# Fitting a nanobody to the molybdopterin synthase sulfur carrier subunit

The target, the molybdopterin synthase sulfur carrier subunit from Gammaproteobacteria: MVEVLFFARIREQLGVDRLSLALPSAPINLQQFKQYLIENNDPSWAEVLLADNVVKAVNQEVVDDNHCLSEGDEIAFFPPVTGG

The starting binder, a nanobody (VHH): QLQLVESGGGLVQAGGSMRLSCAASGTIENYAVGWHRQAPGKQRELVAKIRRELIRQDDSVKGRFTISRDNTKNTVYLQMNSLKVEDTAVYYCAASEGIGRPPAYWGQGTQVTVSS

Modelled complex:
């Protein structure tokens, strides 16, 4: 199982702060994983998760969409940090 | 219009197990279906719900409760293990149009009572 966390505006837009799911395949990268999340929910998730400015982290390290996932990972989505 | 009917509630001793079922009157494939519970004097709170492969659940039941579904029977199950007295509540099946959306349809509720 992986854990998915949604923070701040992302959490508010999706209406959920945390999900659990098994990875559908291996290997799978974050871009493929986002598409899987969208397919397993409603189309409004695409507008939120595929936005250019969404920050992604895996196990508390910021990553890009090519990052490969493993079972037990914690994946987080949040808006960009603004300078105060 | 989706109708939801719960079954499986009753009295159980602490540490015991119980399985709730929620049968839907139509396809549930595109709904998020699960349970909310309302303990005496408390607000109704989400326990767990499932949409396809996505699971959302309250931290207080993680590791003890397991939600699953059978789309061919339009039924969602809640397996409750290691039950505690504080799990005592009326459990309502609910369906929503997405894992993060509020419920659109509710069942009648089934009482779960955990005795010490």
């Amino acid at each position: 199982m992986v854990e998915v966390l949604f923070f701040a505006r992302i959490r508010e837009q999706l209406g959920v702060d945390r999900l659990s799911l098994a990875l559908p395949s291996a290997p799978i990268n974050l871009q493929q994983f986002k598409q899987y999340l969208i397919e397993n929910n409603d189309p409004s998730w695409a507008e939120v998760l595929l936005a250019d400015n969404v920050v992604k982290a895996v196990n508390q390290e910021v990553v890009d969409d090519n990052h490969c996932l493993s079972e037990g990972d914690e994946i987080a989505f949040f808006p960009p940090v603004t300078g105060g | 219009q989706l109708q939801l009917v719960e079954s499986g509630g009753g009295l159980v001793q602490a540490g015991g197990s119980m399985r709730l079922s929620c049968a839907a009157s139509g396809t549930i494939e595109n709904y998020a279906v699960g349970w909310h519970r309302q303990a005496p004097g408390k607000q109704r709170e989400l326990v767990a719900k499932i949409r396809r492969e996505l699971i959302r659940q309250d931290d207080s039941v993680k590791g003890r409760f397991t939600i699953s579904r059978d789309n061919t029977k339009n039924t969602v199950y809640l397996q409750m293990n290691s039950l505690k007295v504080e799990d005592t509540a009326v459990y309502y099946c609910a369906a929503s149009e997405g894992i993060g959306r509020p419920p659109a349809y509710w069942g009648q509720g089934t009482q779960v009572t955990v005795s010490s």

Residues are numbered sequentially along each chain, without an antibody scheme. All structures here are computed, and every verdict on binding is a prediction drawn from them rather than a measurement.

The site spans the target strand from Arg18 to Leu21, the loop before it, and a helix end around Tyr36, Asn40 and the adjoining Asn41. The binder's CDR2 loop supplies most of the starting contacts, including a backbone hydrogen bond from Ile55 to target Ser20. Binder Ile99 reaches in from CDR3, and framework Lys62 forms a salt bridge with target Glu3. Each design is built from, and compared with, the current lead, initially the starting nanobody.

## 1. Gly100Ser

Binder Gly100, in CDR3, only grazes target Leu14, Gly15, Val16 and Asn41. With serine here, predicted binding is weaker, and the swap is dropped. Ser100 hydrogen-bonds to the target's Leu14 backbone and rests against Gly15 and Val16. However, binder Arg51 loses target Asn41, and binder Glu53 loses its backbone hydrogen bond to target Asn40. These losses may outweigh the local gain.

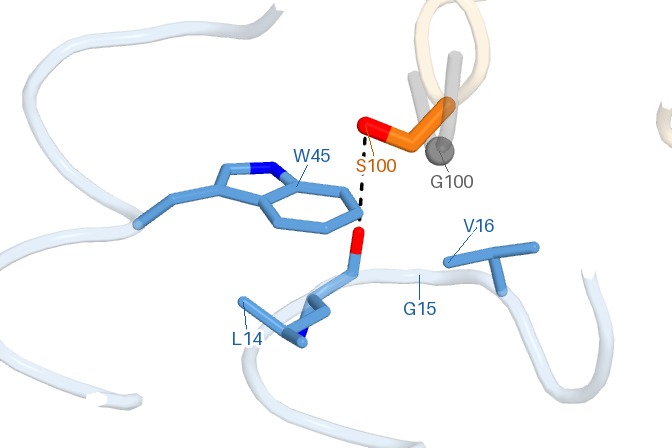
Gly100Ser beside target Leu14, Gly15, Val16 and Trp45, with the old residue gray, the new one orange and the target blue. These views use one predicted model apiece and draw its polar contacts as dashes; the discussion ignores those that don't recur across predictions.

## 2. Gln57Tyr

Binder Gln57 lies in CDR2 and has no lasting contact with the target. The modelled interface improves with tyrosine, and this design becomes the current lead. Tyr57 makes no consistent contact either, so the contacts do not explain the gain.

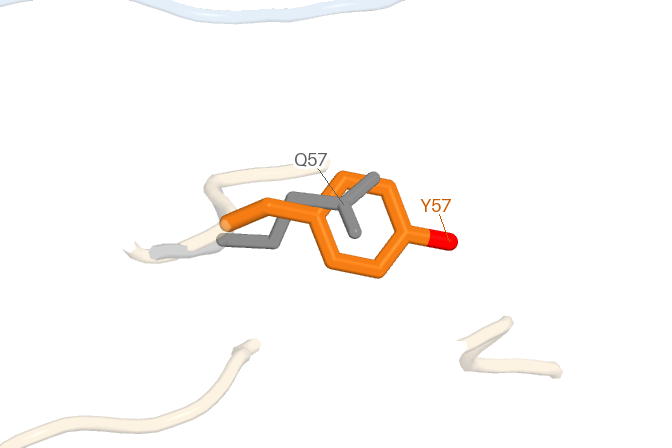
Gln57Tyr, with no target residue near enough to draw.

## 3. Gly100Ile

Branched, nonpolar isoleucine replaces the binder glycine that skims target Leu14 to Val16 and Asn41. By the model, this design is far less likely to bind. It has no reliable pose from which to read contacts. Branching next to the backbone may suit this part of CDR3 poorly.

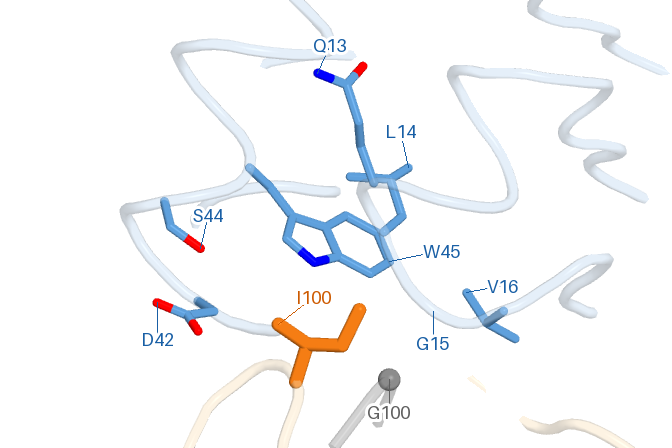
Gly100Ile laid onto the earlier pose, near target Leu14, Gly15, Val16 and Trp45.

## 4. Glu53Lys and Gly100Phe

Binder Glu53, in CDR2, lies against target Tyr36 and Asn40 and hydrogen-bonds to the latter through its backbone. Lysine reverses its charge, while phenylalanine adds a ring at the lightly engaged Gly100. Predicted binding is much weaker, and neither swap is kept. The model cannot place the binder with confidence, and either change could be responsible.

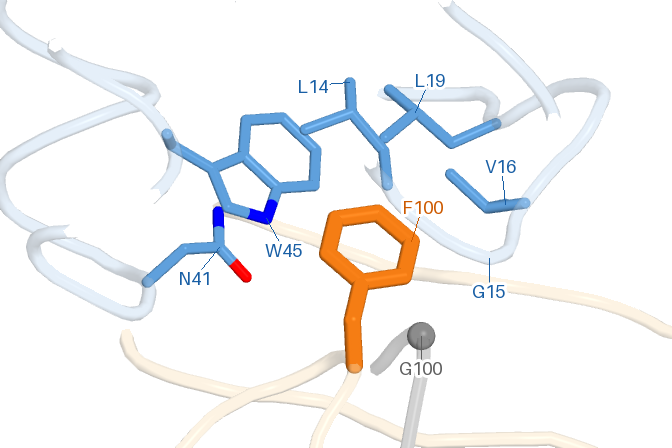
Gly100Phe with target Leu14, Val16, Leu19, Asn41 and Trp45.

## 5. Arg56Tyr

In the current lead, Arg56 of CDR2 contacts target Val16 and Arg18 and forms a salt bridge with target Asp17. Tyrosine makes predicted binding stronger and is carried forward. The ring keeps the Val16 and Arg18 contacts without the salt bridge. Binder Ile99 now reaches target Val16, and binder Lys62 no longer sits near target Arg18. Less positive charge around that arginine plausibly more than repays the lost ion pair.

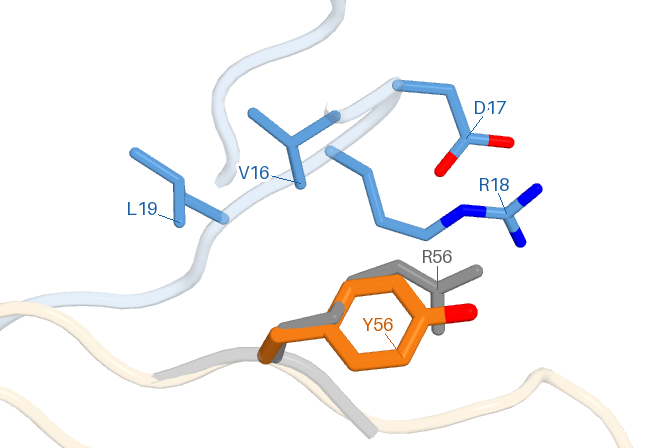
Arg56Tyr alongside target Val16, Asp17, Arg18 and Leu19.

## 6. Arg52Lys and Leu54Val

Both CDR2 swaps preserve chemical class. Binder Arg52 touches target Asn40, and binder Leu54 sits among target Leu19, Asn40 and Asn41. The modelled interface deteriorates sharply, so the current lead stands.

Lys52 keeps target Asn40 and hydrogen-bonds to the Glu39 backbone, while Val54 trades target Asn41 for Leu21. In CDR3, Ile99 loses target Val16 and its hydrogen bond to Asn41, and binder Arg101 loses a salt bridge with target Asp42. The disturbance seems to spread between loops, though neither swap can be singled out.

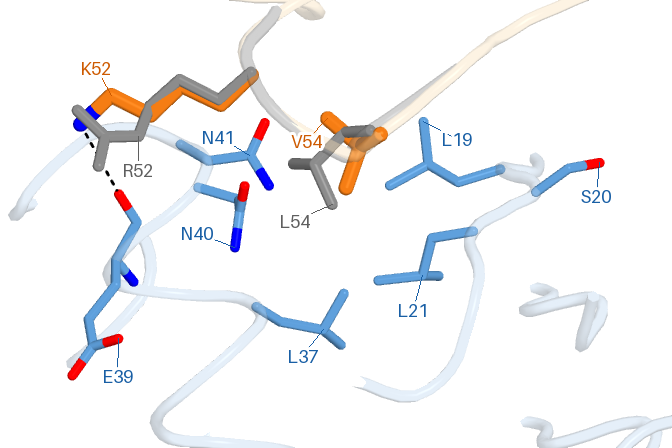
Leu54Val and Arg52Lys near target Leu19, Leu21, Glu39, Asn40 and Asn41.

## 7. Gly100Ser

Serine now enters a binder carrying Tyr56 and Tyr57, whose Gly100 brushes target Leu14, Gly15 and Val16. Predicted binding is far weaker, and glycine stays. No dependable pose emerges. The penalty exceeds that in design 1, suggesting that a swap's cost depends on the surrounding sequence.

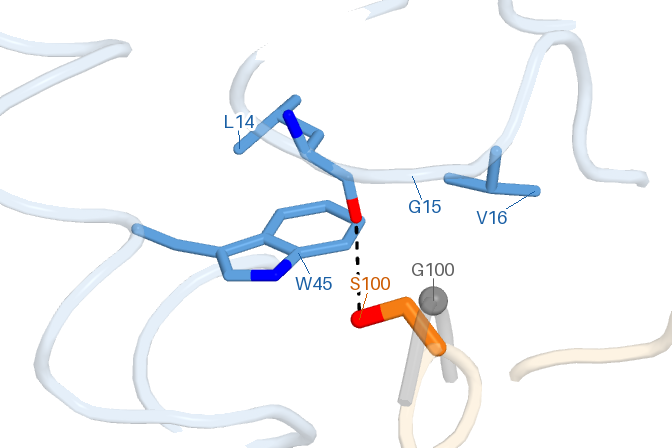
Gly100Ser next to target Leu14, Gly15, Val16 and Trp45.

## 8. Tyr56Glu and Gly100Trp

Glutamate replaces the binder ring lying against target Val16 and Arg18, and tryptophan replaces the glycine beside target Leu14 to Val16. The model finds this design much less likely to bind, and it is set aside. Its placement is uncertain. Glutamate might in principle attract target Arg18, but its own effect cannot be separated from the tryptophan's.

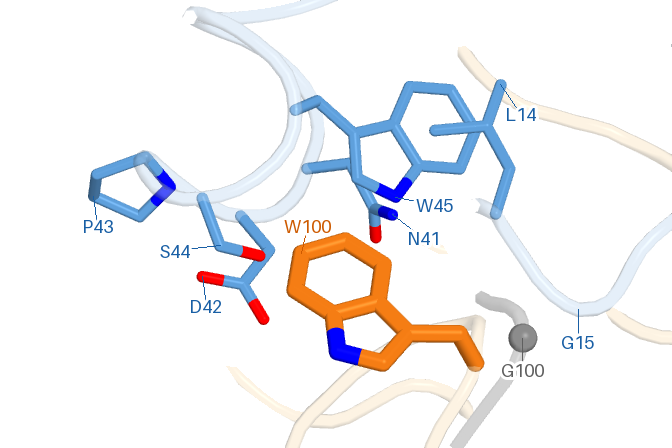
Gly100Trp laid onto the earlier pose, near target Leu14, Gly15, Asn41, Asp42 and Trp45.

## 9. Leu54Ile

Binder Leu54, in contact with target Leu19, Asn40 and Asn41, becomes its isomer. Predicted binding weakens greatly, so leucine is retained. Ile54 keeps target Leu19 and Asn40 and reaches Leu37, but leaves Asn41. Its binder neighbour Glu53 also loses its hold on target Asn40. Since size and hydrophobicity hardly change, shape is the likely cause.

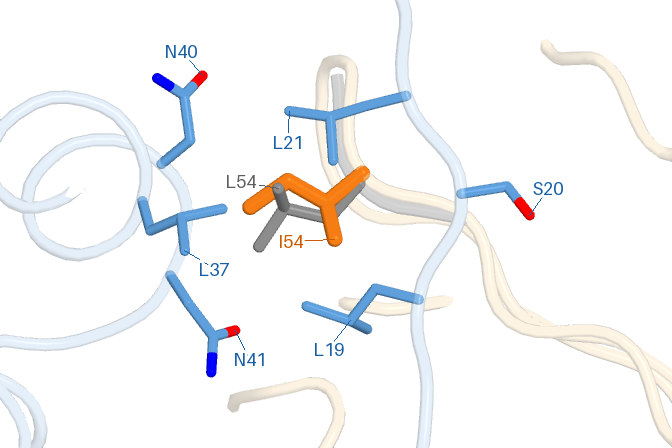
Leu54Ile among target Leu19, Leu21, Leu37, Asn40 and Asn41.

## 10. Leu54Glu

This swap puts a negative charge where binder Leu54 meets target Leu19, Asn40 and Asn41. The modelled interface deteriorates severely, and the current lead is unchanged. The model settles on no trustworthy arrangement. A carboxylate would probably pay heavily for shedding water beside the target's leucines.

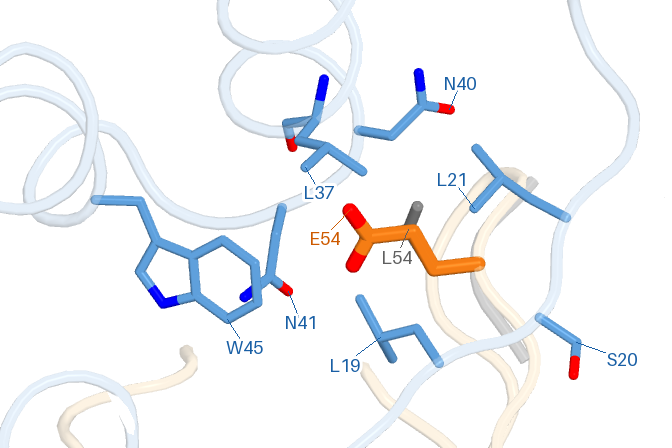
Leu54Glu laid onto the earlier pose, among target Leu19, Leu21, Leu37, Asn40 and Asn41.

## 11. Ile99His

Binder Ile99 touches target Val16, Asn41 and Trp45, and its backbone hydrogen-bonds to that asparagine. With histidine the design is far less likely to bind, by the model, and isoleucine remains. The new contacts cannot be assigned reliably. A flat, polar ring may be a poor substitute for an aliphatic side chain on this largely nonpolar patch.

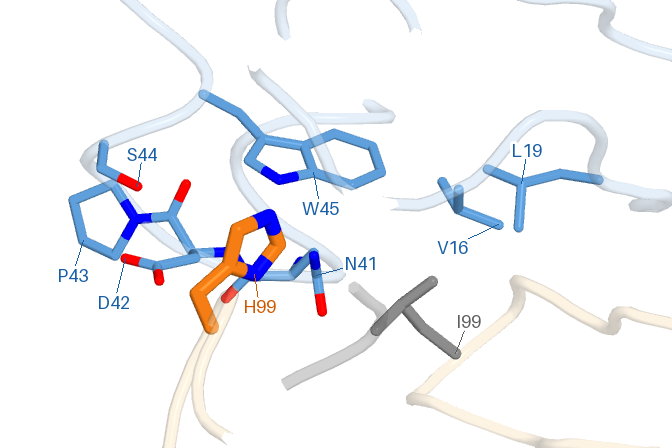
Ile99His laid onto the earlier pose, near target Val16, Leu19, Asn41 and Trp45.

## 12. Glu53Tyr and Tyr56Leu

The binder gains a ring at Glu53, which contacts target Tyr36 and Asn40, and gives one up at Tyr56, which contacts target Val16 and Arg18. Predicted binding is much weaker, and both swaps are discarded. With no convincing pose and neither swap tested alone, the cause stays open.

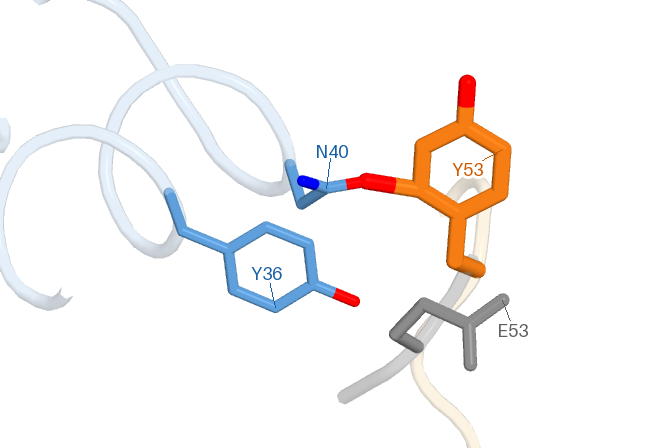
Glu53Tyr beside target Tyr36 and Asn40.

## 13. Glu53Val and Gly98Tyr

Valine replaces binder Glu53 against target Tyr36 and Asn40. In CDR3, tyrosine replaces Gly98, which only just reaches target Asn41. The modelled interface improves, making this the current lead.

Val53 keeps both target neighbours, though not the backbone hydrogen bond, and Tyr98 spreads over target Asn41, Asp42 and Pro43. Binder Arg51 loses its hydrogen bond to target Asn41, and binder Ile99 leaves target Trp45. The added ring surface may outweigh these losses, as aromatics often stack well on proline, but removing the charge at position 53 could also contribute.

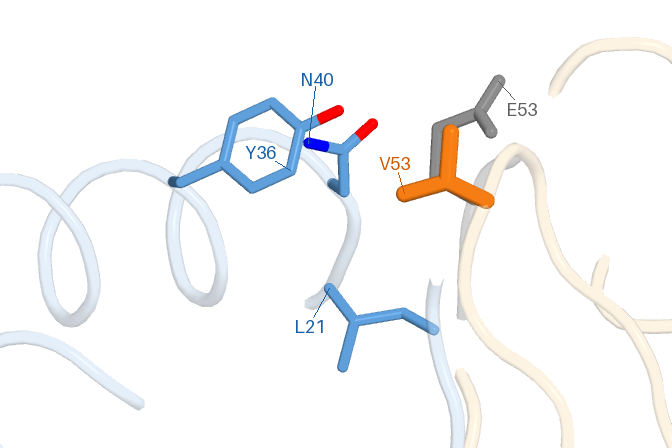
Glu53Val with target Leu21, Tyr36 and Asn40.

## 14. Val53Ile and Tyr56Trp

Two binder side chains grow: Val53, against target Tyr36 and Asn40, and Tyr56, against target Val16 and Arg18. Predicted binding is about the same, so the current lead is kept. Ile53 adds target Leu21. Trp56 keeps target Arg18, leaves Val16 and hydrogen-bonds to Asp17, while the binder's Tyr57 backbone bonds to target Arg18. Both swaps may be tolerated, or their effects may cancel.

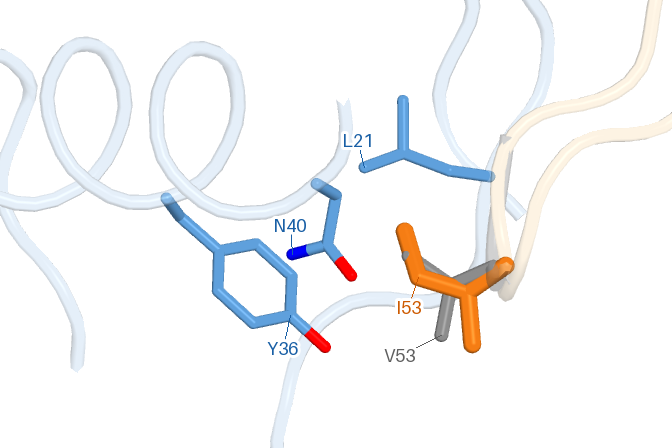
Val53Ile near target Leu21, Tyr36 and Asn40.

## 15. Leu54Tyr

Binder Leu54 now nestles among target Leu19, Leu21, Asn40 and Asn41. Tyrosine leaves predicted binding far weaker and is not adopted. Tyr54 loses target Asn41 but contacts Leu37 and hydrogen-bonds to its backbone. Binder Arg51 and Tyr57 gain hydrogen bonds to target Asn41 and Arg18 respectively, while binder Tyr56 loses target Val16. These contacts hardly explain so large a drop, though the ring may fit poorly in a space suited to leucine.

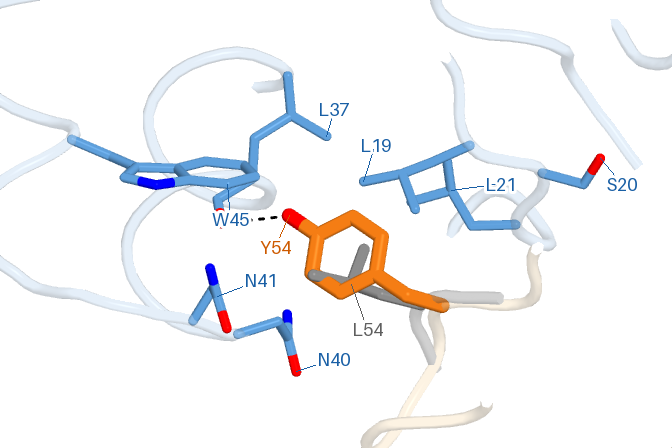
Leu54Tyr among target Leu19, Leu21, Leu37, Asn40 and Asn41.

## 16. Tyr57Ile and Tyr98Phe

Binder Tyr57 makes glancing contact with target Arg18, and binder Tyr98 covers target Asn41, Asp42 and Pro43. After both swaps the modelled interface is about as good as before, and the tyrosines stay. Each new residue repeats its predecessor's contacts, suggesting that the hydroxyl at 98 and the ring at 57 are dispensable here.

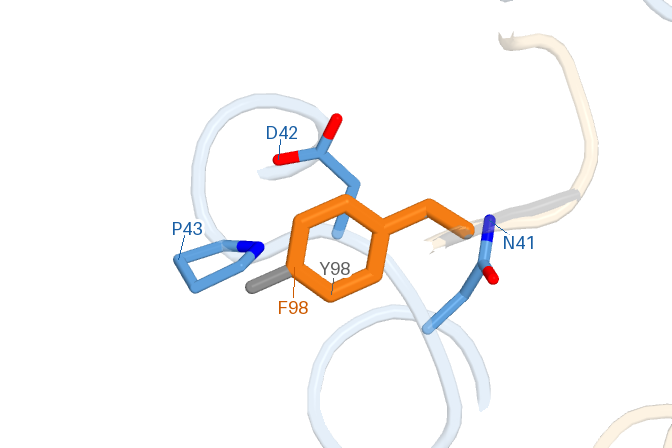
Tyr98Phe against target Asn41, Asp42 and Pro43.

## 17. Ile99Asn

In the current lead, Ile99 leans on target Val16 and Leu19, with its backbone hydrogen-bonded to target Asn41. By the model, asparagine makes binding much less likely, and the swap is dropped. Asn99 holds no consistent contact with the target. As with histidine, a polar side chain appears unable to replace this hydrophobic anchor.

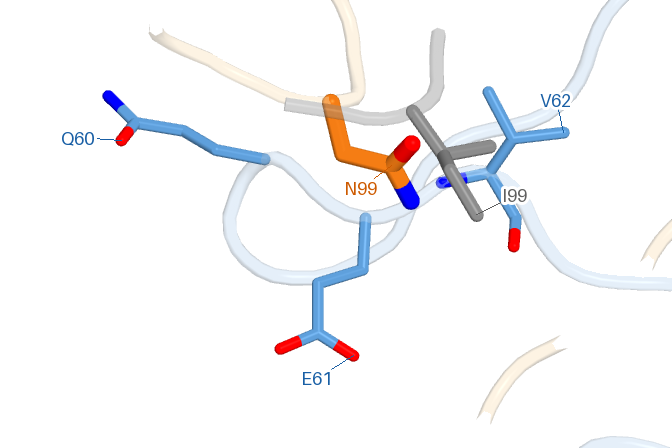
Ile99Asn with the old binder laid onto the new pose, near target Gln60, Glu61 and Val62.

## 18. Gly100Gln

Glutamine replaces binder Gly100, which lightly touches target Leu14 and Gly15. Predicted binding is essentially unchanged, and the current lead holds. Gln100 contacts target Leu14, Gly15 and Trp45 and hydrogen-bonds to Asn41 and Asp42. Binder Ile99 gains contact with target Asn41 and Trp45, and binder Ile55 with target Ser20, but binder Tyr56 and Ile99 both leave target Val16.

Position 100 can therefore hold a sizeable side chain, at least in this background. Glutamine's flexible reach to polar partners may offset the cost of replacing glycine.

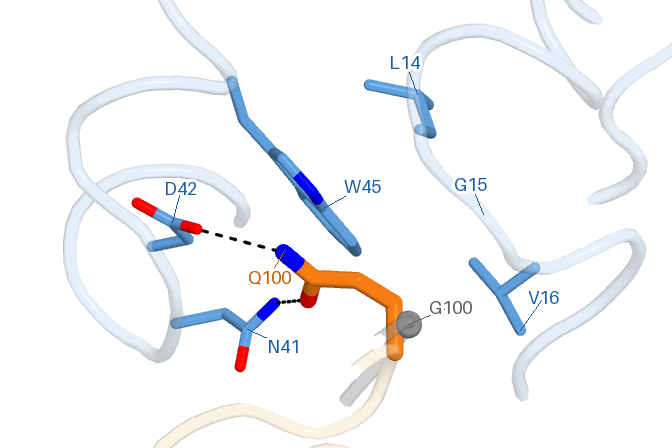
Gly100Gln with target Leu14, Gly15, Val16, Asn41, Asp42 and Trp45.

## What this target wants from a binder

The best design overall is design 13: QLQLVESGGGLVQAGGSMRLSCAASGTIENYAVGWHRQAPGKQRELVAKIRRVLIYYDDSVKGRFTISRDNTKNTVYLQMNSLKVEDTAVYYCAASEYIGRPPAYWGQGTQVTVSS

It carries Glu53Val, Arg56Tyr, Gln57Tyr and Gly98Tyr. Its interface is modelled with confidence, and its predicted binding is much stronger than the starting nanobody's.

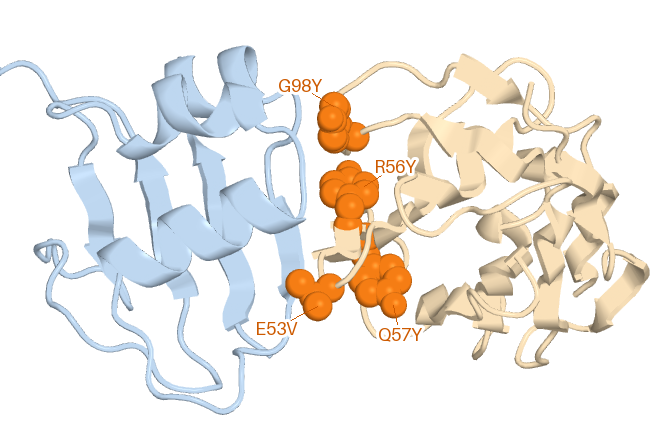
The whole final complex, with the target pale blue, the binder pale orange and the side chains that differ from the start as orange spheres.

The predictions favor two aliphatic anchors on the binder: Leu54, among target Leu19, Leu21, Asn40 and Asn41, and Ile99, against target Val16 and Leu19. Around them, they favor an aromatic at binder position 56 beside target Arg18. They also favor valine at 53, against target Tyr36, together with an aromatic at 98, over target Asn41 to Pro43. Binder Tyr57 helps for reasons the contacts do not reveal.

Polar contacts complete the modelled interface, although none of the following binder residues is changed alone. Arg51, Arg52 and Ile55 hydrogen-bond to the target backbone at Asn40, Glu39 and Ser20, respectively. Binder Asp59, Lys62 and Arg101 form salt bridges with target Arg18, Glu3 and Asp42.

The predictions argue against reshaping or charging binder position 54 and against polar residues at 99. At 100 they favor keeping glycine, with glutamine the only tested replacement that matches it. Extra hydrogen bonds alone are a poor guide, since a swap that adds them can also loosen contacts elsewhere in the modelled interface.